Engineer: The target is the cyanophage baseplate Pam3 plug gp18 domain-containing protein.

Target sequence: MAQYLKIDLVEKYNNSYSVILEEVEYRIEIKYNRRNDGWYLSFYDPQTYDLDADDNSDSMILGGKKLMPNQNILWRSNDDRLPTGVLAPMDTTRSENPAPVSLDNLGTSKQYELIYFTRQQVIDSQDG

Starting antibody Fv, numbered sequentially along each chain: VH: EVQLVESGGGLVQPGGSLRLSCAASGYTFEYYPIHWVRQAPGKGLEWVGMIYPDIGKTRFNPNFKDRFTISADTSKNTAYLQMNSLRAEDTAVYYCATPISDGTALDYWGQGTLVTVSS VL: DIQMTQSPSSLSASVGDRVTITCKSSQSLYYSLNGKNQLAWYQQKPGKAPKLLIYWADKLQSGVPSRFSGSGSGTDFTLTISSLQPEDFATYYCQQSLLTPYTFGQGTKVEIK

This is the structural model for those sequences.
């Protein structure tokens, strides 16, 4: 039985912390946008990321990806620095018509959990 | 039977180039990464780098990034280590290995191939 | 890079002895997303490739005798051979796989008196 890697939200609106995905360290930001009731995820190079800066565009690897139900945030991204797996908000209810990912339904033990599937886990799921 | 067989080692002069091969069998080659690990005579193990064969993505030990290249040919179930600008300190047995079972530990290894860099 | 330091560099012991080898990492190897320490132990005999003994710090690889065990977490890890056998002559390496580049300890040579 494969154990999936959950990426927890630790703050209500703005999350910024380091994570290791397939032996590479990343700085990630997961931020809520009030205008459209949506969550956005960005990846940064931790070596050049400045915790004290207001603008980290110079260290950005992948920016501003809206979290959509069951959709891989890394889809169509070809930057060699990015992880090789799949990162997606996964619908724990497995609804055919899932609600949009919004403020109150993303996080640990909520409808959507942010899950990283390793490259091997993706391959294994395609095999059966 | 998972098997990894290295080849292409030999004697080469400093400044020269050499390409090592890692022929894999007994499993689905494109599903698992191939690692290169080397061991200088009487010394410990040193990780060189790795490749995901299905997508061609590599990770390198920074000590080798400028001189060594890793590639794979999934039609031949073979990974390659291209070594350029060789130095005497590159003299070592070169192993390929793969983590097939659980996690990232290297559970299958080839027998190694010796590279000697000497005048 | 995560540095791995083994102790001792070598030891001599008799058949039947309990042997303990330690490995210390420069930073924690605990991976919070899977709850495992990314630490492996390998055995290498002269002229042979390394052989995986232990992964995730304490998980015995299939086909490895039960006299081998691993323990520890975070930065401090131990390989134990509960009753040393003549075939256990070898050099033992710890290895971290939390972050690339993967790194090995310098090795511990076990000799039987």
């Amino acid at each position: 039985m494969a154990q999936y890697l959950k990426i927890d939200l630790v703050e209500k609106y703005n999350n910024s912390y380091s994570v290791i995905l397939e032996e590479v360290e990343y700085r990630i930001e997961i931020k809520y946008n009030r205008r459209n009731d949506g969550w956005y995820l960005s990846f940064y190079d931790p070596q050049t990321y400045d915790l004290d800066a207001d603008d980290n565009s110079d260290s950005m690897i992948l920016g501003g990806k809206k979290l959509m139900p069951n959709q891989n945030i890394l889809w169509r991204s070809n930057d060699d620095r990015l992880p090789t797996g799949v990162l997606a908000p996964m619908d724990t209810t497995r609804s055919e018509n899932p609600a949009p990912v919004s403020l109150d339904n993303l996080g640990t033990s909520k409808q959507y959990e942010l899950i990283y599937f390793t490259r091997q886990q993706v391959i294994d799921s395609q095999d059966g | 039977e998972v098997q990894l067989v290295e080849s292409g080692g030999g004697l080469v002069q400093p400044g020269g180039s050499l390409r090592l091969s890692c022929a894999a069998s007994g499993y689905t080659f494109e599903y698992y990464p191939i690692h290169w690990v080397r061991q200088a005579p009487g010394k410990g193990l040193e990780w060189v780098g790795m490749i995901y064969p299905d997508i061609g993505k590599t990770r390198f030990n920074p000590n080798f990034k400028d001189r060594f290249t890793i590639s794979a040919d999934t039609s031949k179930n073979t990974a390659y280590l291209q070594m350029n600008s060789l130095r005497a300190e590159d003299t070592a047995v070169y192993y390929c290995a793969t983590p097939i079972s659980d996690g990232t530990a290297l559970d299958y290894w080839g027998q190694g191939t010796l590279v000697t860099v000497s005048s | 890079d995560i540095q791995m330091t083994q102790s001792p560099s070598s030891l001599s012991a008799s058949v039947g002895d309990r042997v303990t080898i330690t490995c210390k990492s420069s930073q924690s190897l605990y991976y919070s997303l899977n709850g495992k320490n990314q630490l492996a132990w390998y055995q290498q005999k002269p002229g042979k490739a390394p052989k995986l003994l232990i992964y995730w710090a304490d998980k015995l690889q299939s086909g490895v005798p039960s006299r081998f065990s691993g323990s520890g977490s975070g930065t401090d890890f131990t390989l134990t051979i509960s009753s040393l056998q003549p075939e256990d002559f070898a050099t033992y390496y710890c290895q971290q796989s939390l972050l690339t580049p993967y790194t090995f300890g310098q090795g511990t040579k076990v000799e039987i008196k």

Analyst: The structures, and whether each mutation strengthens or weakens binding, are computed predictions that no measurement has confirmed.

Engineer: What does heavy Y31N + light N34A do?

Analyst: Predicted affinity is higher, so this design becomes the reference. In CDR-H1, heavy N31 rests against target I123 as the tyrosine does, suggesting that this spot on the target's helix needs no large ring. In CDR-L1, light position 34 only grazes target Q3 and L5 with either side chain. These contacts don't explain the gain, and neither mutation can take the credit alone.

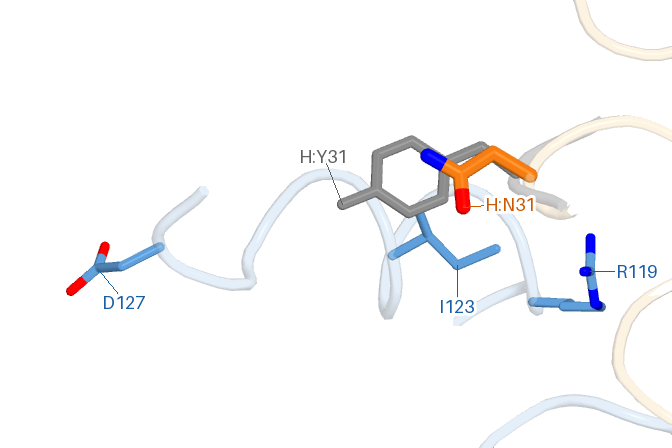
Heavy Y31N is shown with the old side chain in gray, the new one in orange, and target R119, I123 and D127 in blue. Only one of the repeated predictions is pictured each time, with dashes for its possible hydrogen bonds; the discussion ignores those that don't recur across predictions.

Engineer: And light T100L, in CDR-L3?

Analyst: It is expected to help, and it joins the reference. The hydrogen bond between its backbone and that of target E23 stays, while threonine's side-chain hydrogen bond gives way to leucine packing against E23. Glutamate has a nonpolar stem, which may suit leucine. Heavy R59 also gains hydrogen bonding to the backbone of target D80 and L82, though it leaves target V24, and heavy T104 leaves target E23. Part of the benefit may therefore be indirect.

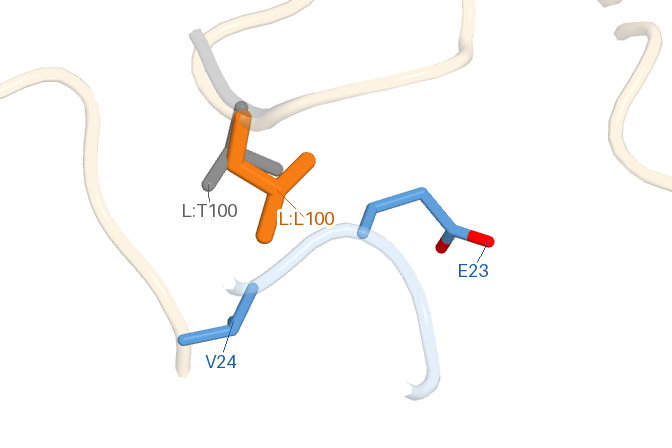
Light T100L appears beside target E23 and V24.

Engineer: How does heavy D54E, in CDR-H2, compare?

Analyst: Its predicted affinity is far lower. Heavy D54 forms a salt bridge with R119 on the target's helix, and the glutamate design has no reliable bound structure. Since the charge is unchanged, I infer that reach matters: one extra methylene may misplace the carboxylate.

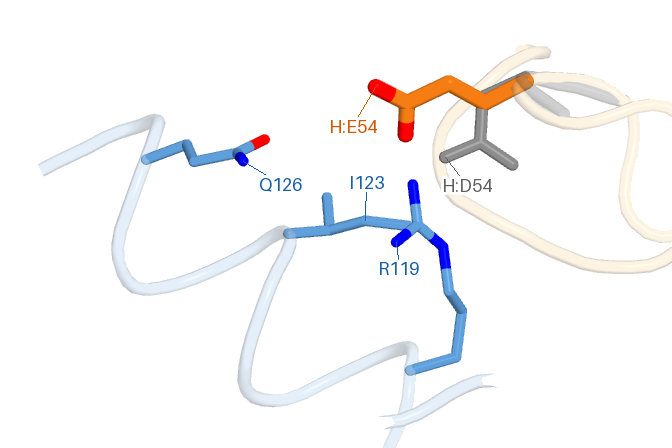
Heavy D54E is overlaid on the reference pose near target R119, I123 and Q126.

Engineer: What about heavy D54E + heavy R59T?

Analyst: The pair is expected to hurt badly. Besides altering the salt bridge, it removes the CDR-H2 arginine that hydrogen-bonds to the target's loop backbone at D80 and L82. Threonine is probably too short for that job, but the new contacts are uncertain. Heavy D54E is already very costly alone, so the effect of heavy R59T can't be separated.

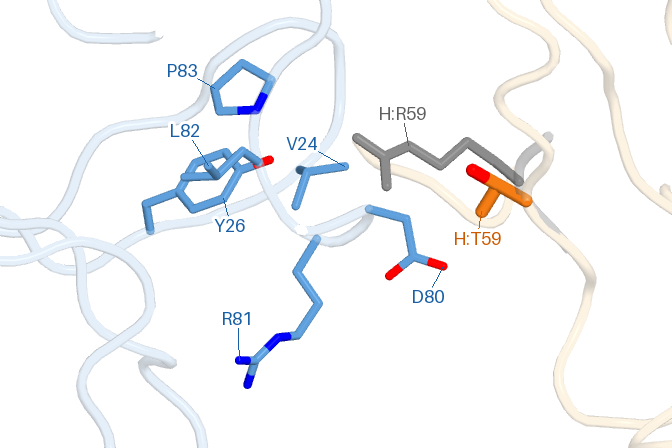
Heavy R59T is overlaid on the reference pose near target V24, D80 and L82.

Engineer: What happens with heavy D54I?

Analyst: Predicted affinity falls far below the reference, and no dependable pose emerges. Isoleucine has no charge with which to replace the salt bridge, so it may leave target R119 without a polar partner.

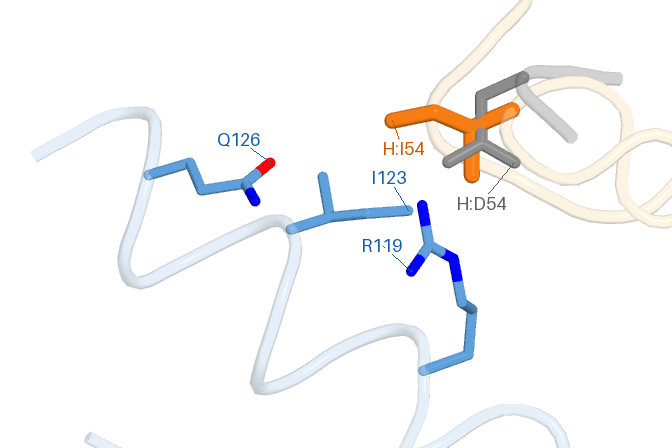
Heavy D54I is placed on the reference pose with target R119, I123 and Q126.

Engineer: And light L99I + light L100M, both in CDR-L3?

Analyst: Predicted affinity is about the same, so the reference keeps both leucines. Light L99 lies against target I20, V24 and E25, whereas isoleucine retains only I20. Light M100 preserves the backbone hydrogen bond and the packing with target E23. Elsewhere, heavy R59 regains target V24 and heavy I55 loses target R119. The loop seems to tolerate this pair of similarly sized nonpolar residues.

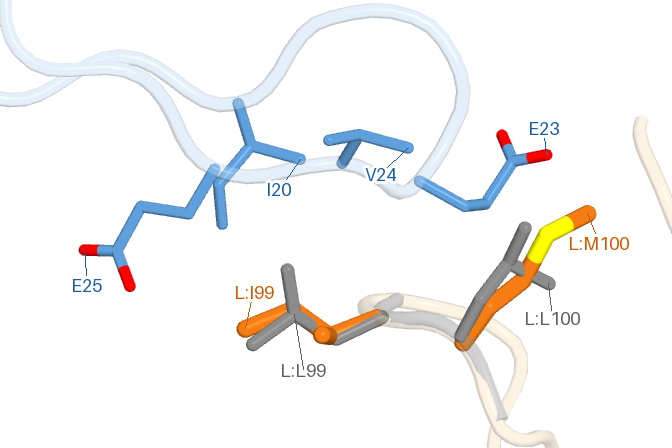
Light L99I + light L100M is shown with target I20, E23, V24 and E25.

Engineer: How does heavy R59H + light Y102L fare?

Analyst: It has much lower predicted affinity. In the reference, heavy R59 holds the target backbone at D80 and L82, while light Y102 in CDR-L3 both hydrogen-bonds to target E23 and leans on it. Histidine has less reach than arginine, and leucine lacks tyrosine's hydroxyl. Either could matter, but the mutations come together and the resulting complex is too uncertain to inspect.

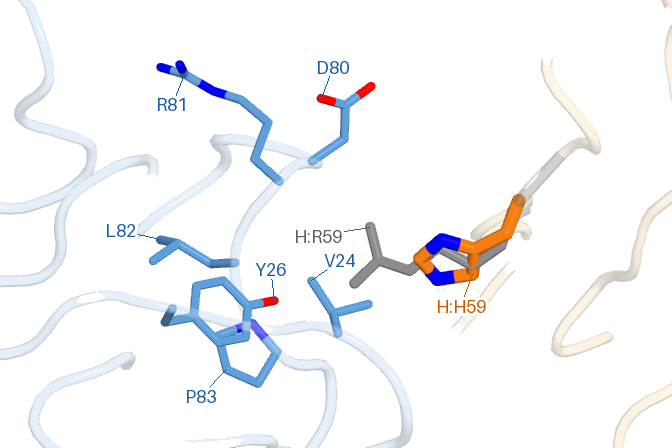
Heavy R59H is laid onto the reference pose beside target D80, R81 and L82.

Engineer: What does heavy N31S change?

Analyst: Predicted affinity is essentially unchanged, and asparagine stays. Heavy N31 contacts target I123 and hydrogen-bonds through its backbone to target Q120. Serine only brushes target Q120, I123 and D127, which suggests that close contact here contributes little.

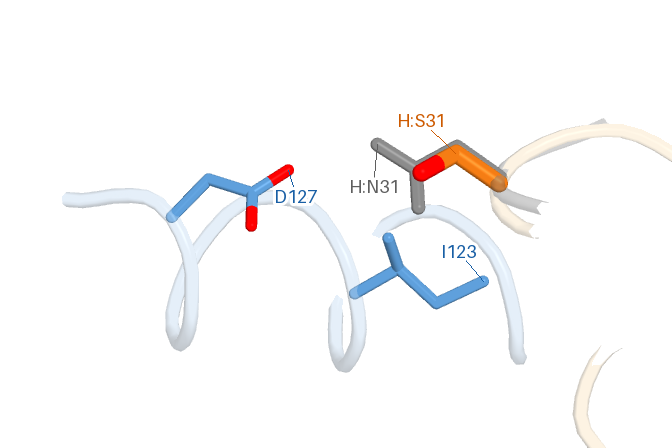
Heavy N31S appears with target I123 and D127.

Engineer: What about heavy Y52V + light L99G?

Analyst: That is expected to hurt greatly. Heavy Y52 in CDR-H2 sits against target T84 and R119, and light L99 covers target strand residues I20, V24 and E25. Shrinking both probably removes packing in separate areas, and glycine may also loosen its loop. No trustworthy pose shows what remains, and neither mutation is isolated.

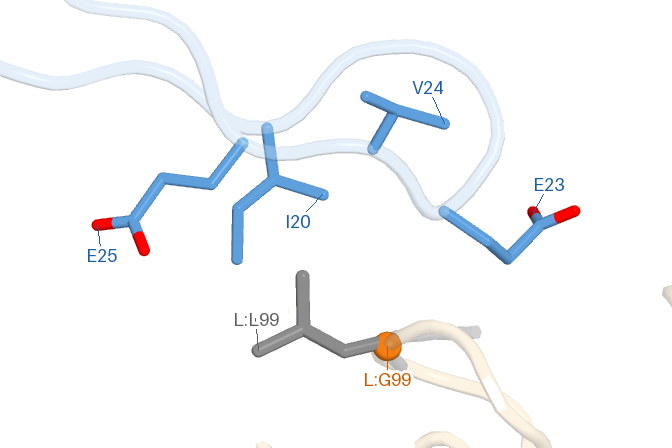
Light L99G is overlaid on the reference pose with target I20, V24 and E25.

Engineer: And heavy D54W + light L98N?

Analyst: Predicted affinity is far lower, with no settled binding arrangement. Tryptophan puts a bulky neutral ring in place of the acid paired with target R119. In CDR-L3, polar asparagine replaces a leucine that touches hydrophobic target I20. The other heavy D54 designs suggest that losing aspartate could be enough, so the cost of light L98N is unknown.

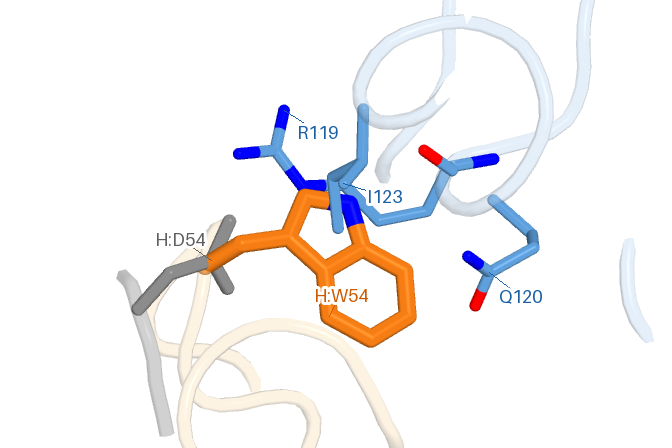
Heavy D54W is placed on the reference pose near target R119, Q120 and I123.

Engineer: How does light Y31L, in CDR-L1, do?

Analyst: Predicted affinity is lower. Light Y31 nestles against target L5 and I20 and hydrogen-bonds to the I20 backbone. Leucine keeps only the packing with I20, and heavy I55 also loses contact with target R119. Hydrophobicity alone seems insufficient here, since tyrosine offers both a broad ring and a polar tip.

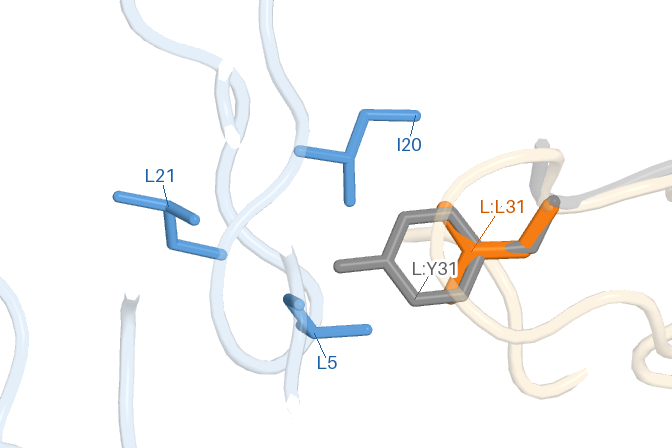
Light Y31L is shown beside target L5, I20 and L21.

Engineer: What comes of heavy R59L + light S97D?

Analyst: This design is expected to hurt binding severely, and its contacts can't be assigned reliably. Leucine's side chain cannot make heavy R59's hydrogen bonds to target D80 and L82. Light S97 in CDR-L3 only skims target E23, but an aspartate there could repel that glutamate. Both explanations are plausible, and this pair doesn't distinguish them.

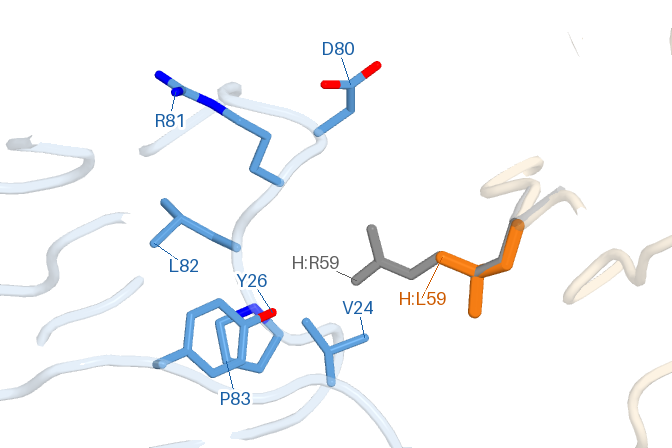
Heavy R59L is laid onto the reference pose near target D80, R81 and L82.

Engineer: And light Y31D?

Analyst: It lowers predicted affinity. Tyrosine's contacts with target L5 and I20 disappear, and aspartate finds no lasting partner. Heavy I55 also loses target R119, and light Y102 loses its hydrogen bond to target E23. A short, charged side chain seems poorly matched to this nonpolar patch and, like leucine, lacks the ring and hydroxyl.

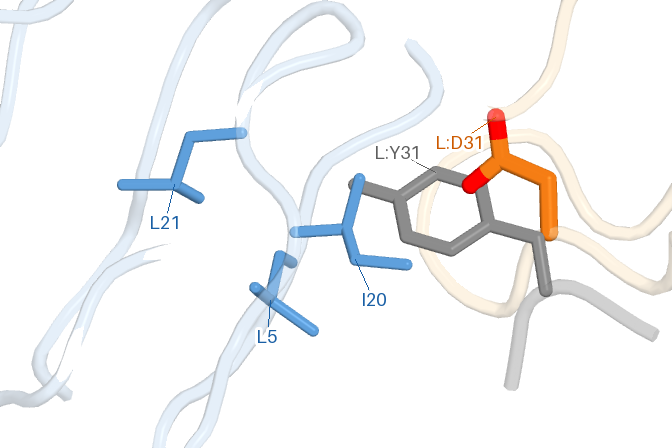
Light Y31D appears with target L5, I20 and L21.

Engineer: What does heavy Y32F do in CDR-H1?

Analyst: Predicted affinity is much lower. Heavy Y32 rests on target Q120, while the phenylalanine design can't be placed on the target with confidence. Only a hydroxyl is removed, and it has no modelled hydrogen bond to the target, so the contacts don't explain so large a loss.

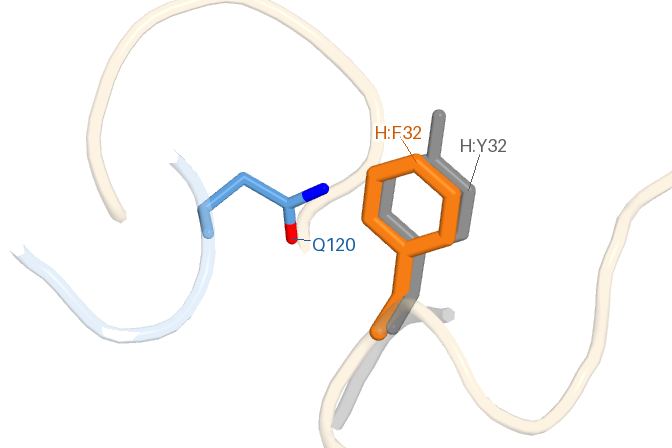
Heavy Y32F is overlaid on the reference pose beside target Q120.

Engineer: How about heavy D54Y?

Analyst: It is expected to hurt substantially, leaving the bound structure unresolved. Tyrosine can form hydrogen bonds but cannot reproduce the salt bridge to target R119. Taken with glutamate and isoleucine, this suggests that the position needs both negative charge and a short side chain.

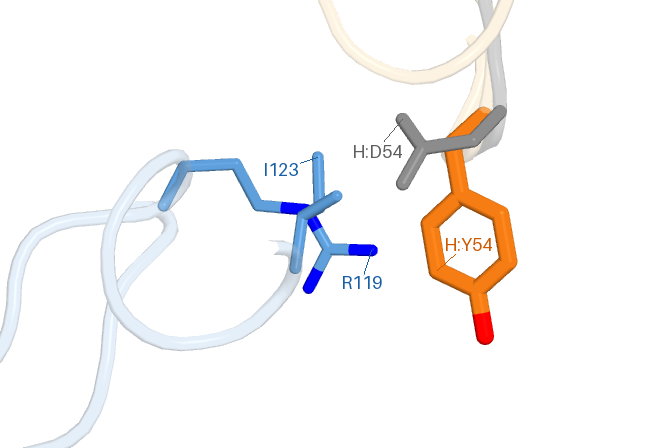
Heavy D54Y is placed on the reference pose with target R119 and I123.

Engineer: What happens with heavy P33Y, in CDR-H1?

Analyst: Predicted affinity drops sharply. Heavy P33 makes only glancing contact with target Q120, and the tyrosine design gives no reliable pose. Lost contact hardly explains that, though a large, rigid ring might crowd the interface.

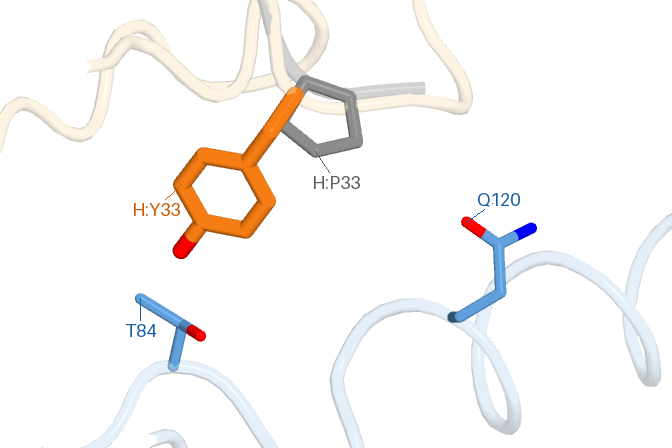
Heavy P33Y is laid onto the reference pose near target T84 and Q120.

Engineer: And heavy P33R?

Analyst: Predicted affinity is higher, making this the new reference. Where proline scarcely reaches target Q120, arginine forms salt bridges with target E22 and E23. Heavy Y52 also gains hydrogen bonds to target E22 and T84. Proline itself is thus dispensable, and the contrast with tyrosine probably reflects shape and charge: a flexible, positive side chain can extend to this acidic loop.

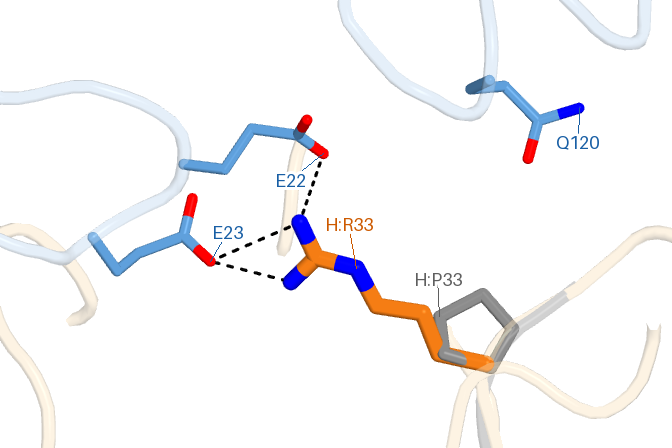
Heavy P33R is shown with target E22, E23 and Q120.

Engineer: Which design is best overall?

Analyst: The one carrying heavy Y31N + heavy P33R + light N34A + light T100L. Its predicted affinity is far higher than the starting design's, and its interface is modelled with confidence.

Its sequence is: VH: EVQLVESGGGLVQPGGSLRLSCAASGYTFENYRIHWVRQAPGKGLEWVGMIYPDIGKTRFNPNFKDRFTISADTSKNTAYLQMNSLRAEDTAVYYCATPISDGTALDYWGQGTLVTVSS VL: DIQMTQSPSSLSASVGDRVTITCKSSQSLYYSLAGKNQLAWYQQKPGKAPKLLIYWADKLQSGVPSRFSGSGSGTDFTLTISSLQPEDFATYYCQQSLLLPYTFGQGTKVEIK

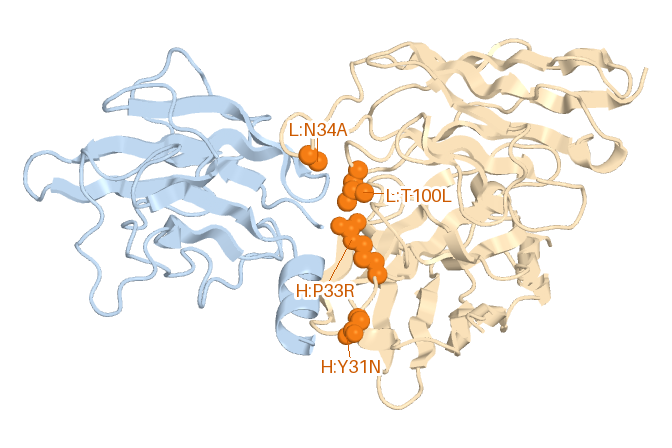
The whole final complex shows the target in pale blue, the binder in pale orange, and side chains that differ from the start as orange spheres.

Engineer: What does this target want from a binder?

Analyst: The predictions favor well-placed opposite charges: arginine at heavy 33 for target E22 and E23, and aspartate at heavy 54 for target R119. They also favor tyrosine at light 31, against target L5 and I20, and at heavy 32, against target Q120. At light 100, a nonpolar side chain such as leucine suits the packing with target E23, while heavy 31 accepts asparagine or serine.

Evidence from paired mutations is less direct. It supports keeping heavy R59 to hydrogen-bond with the target backbone at D80 and L82, the ring and hydroxyl of heavy Y52 and light Y102, and nonpolar residues at light 98 and 99 over target I20.

The changes to avoid, because they are expected to hurt, are lengthening or neutralizing heavy D54, putting tyrosine at heavy 33, removing the hydroxyl of heavy Y32, and trading light Y31 for a smaller aliphatic or acidic side chain.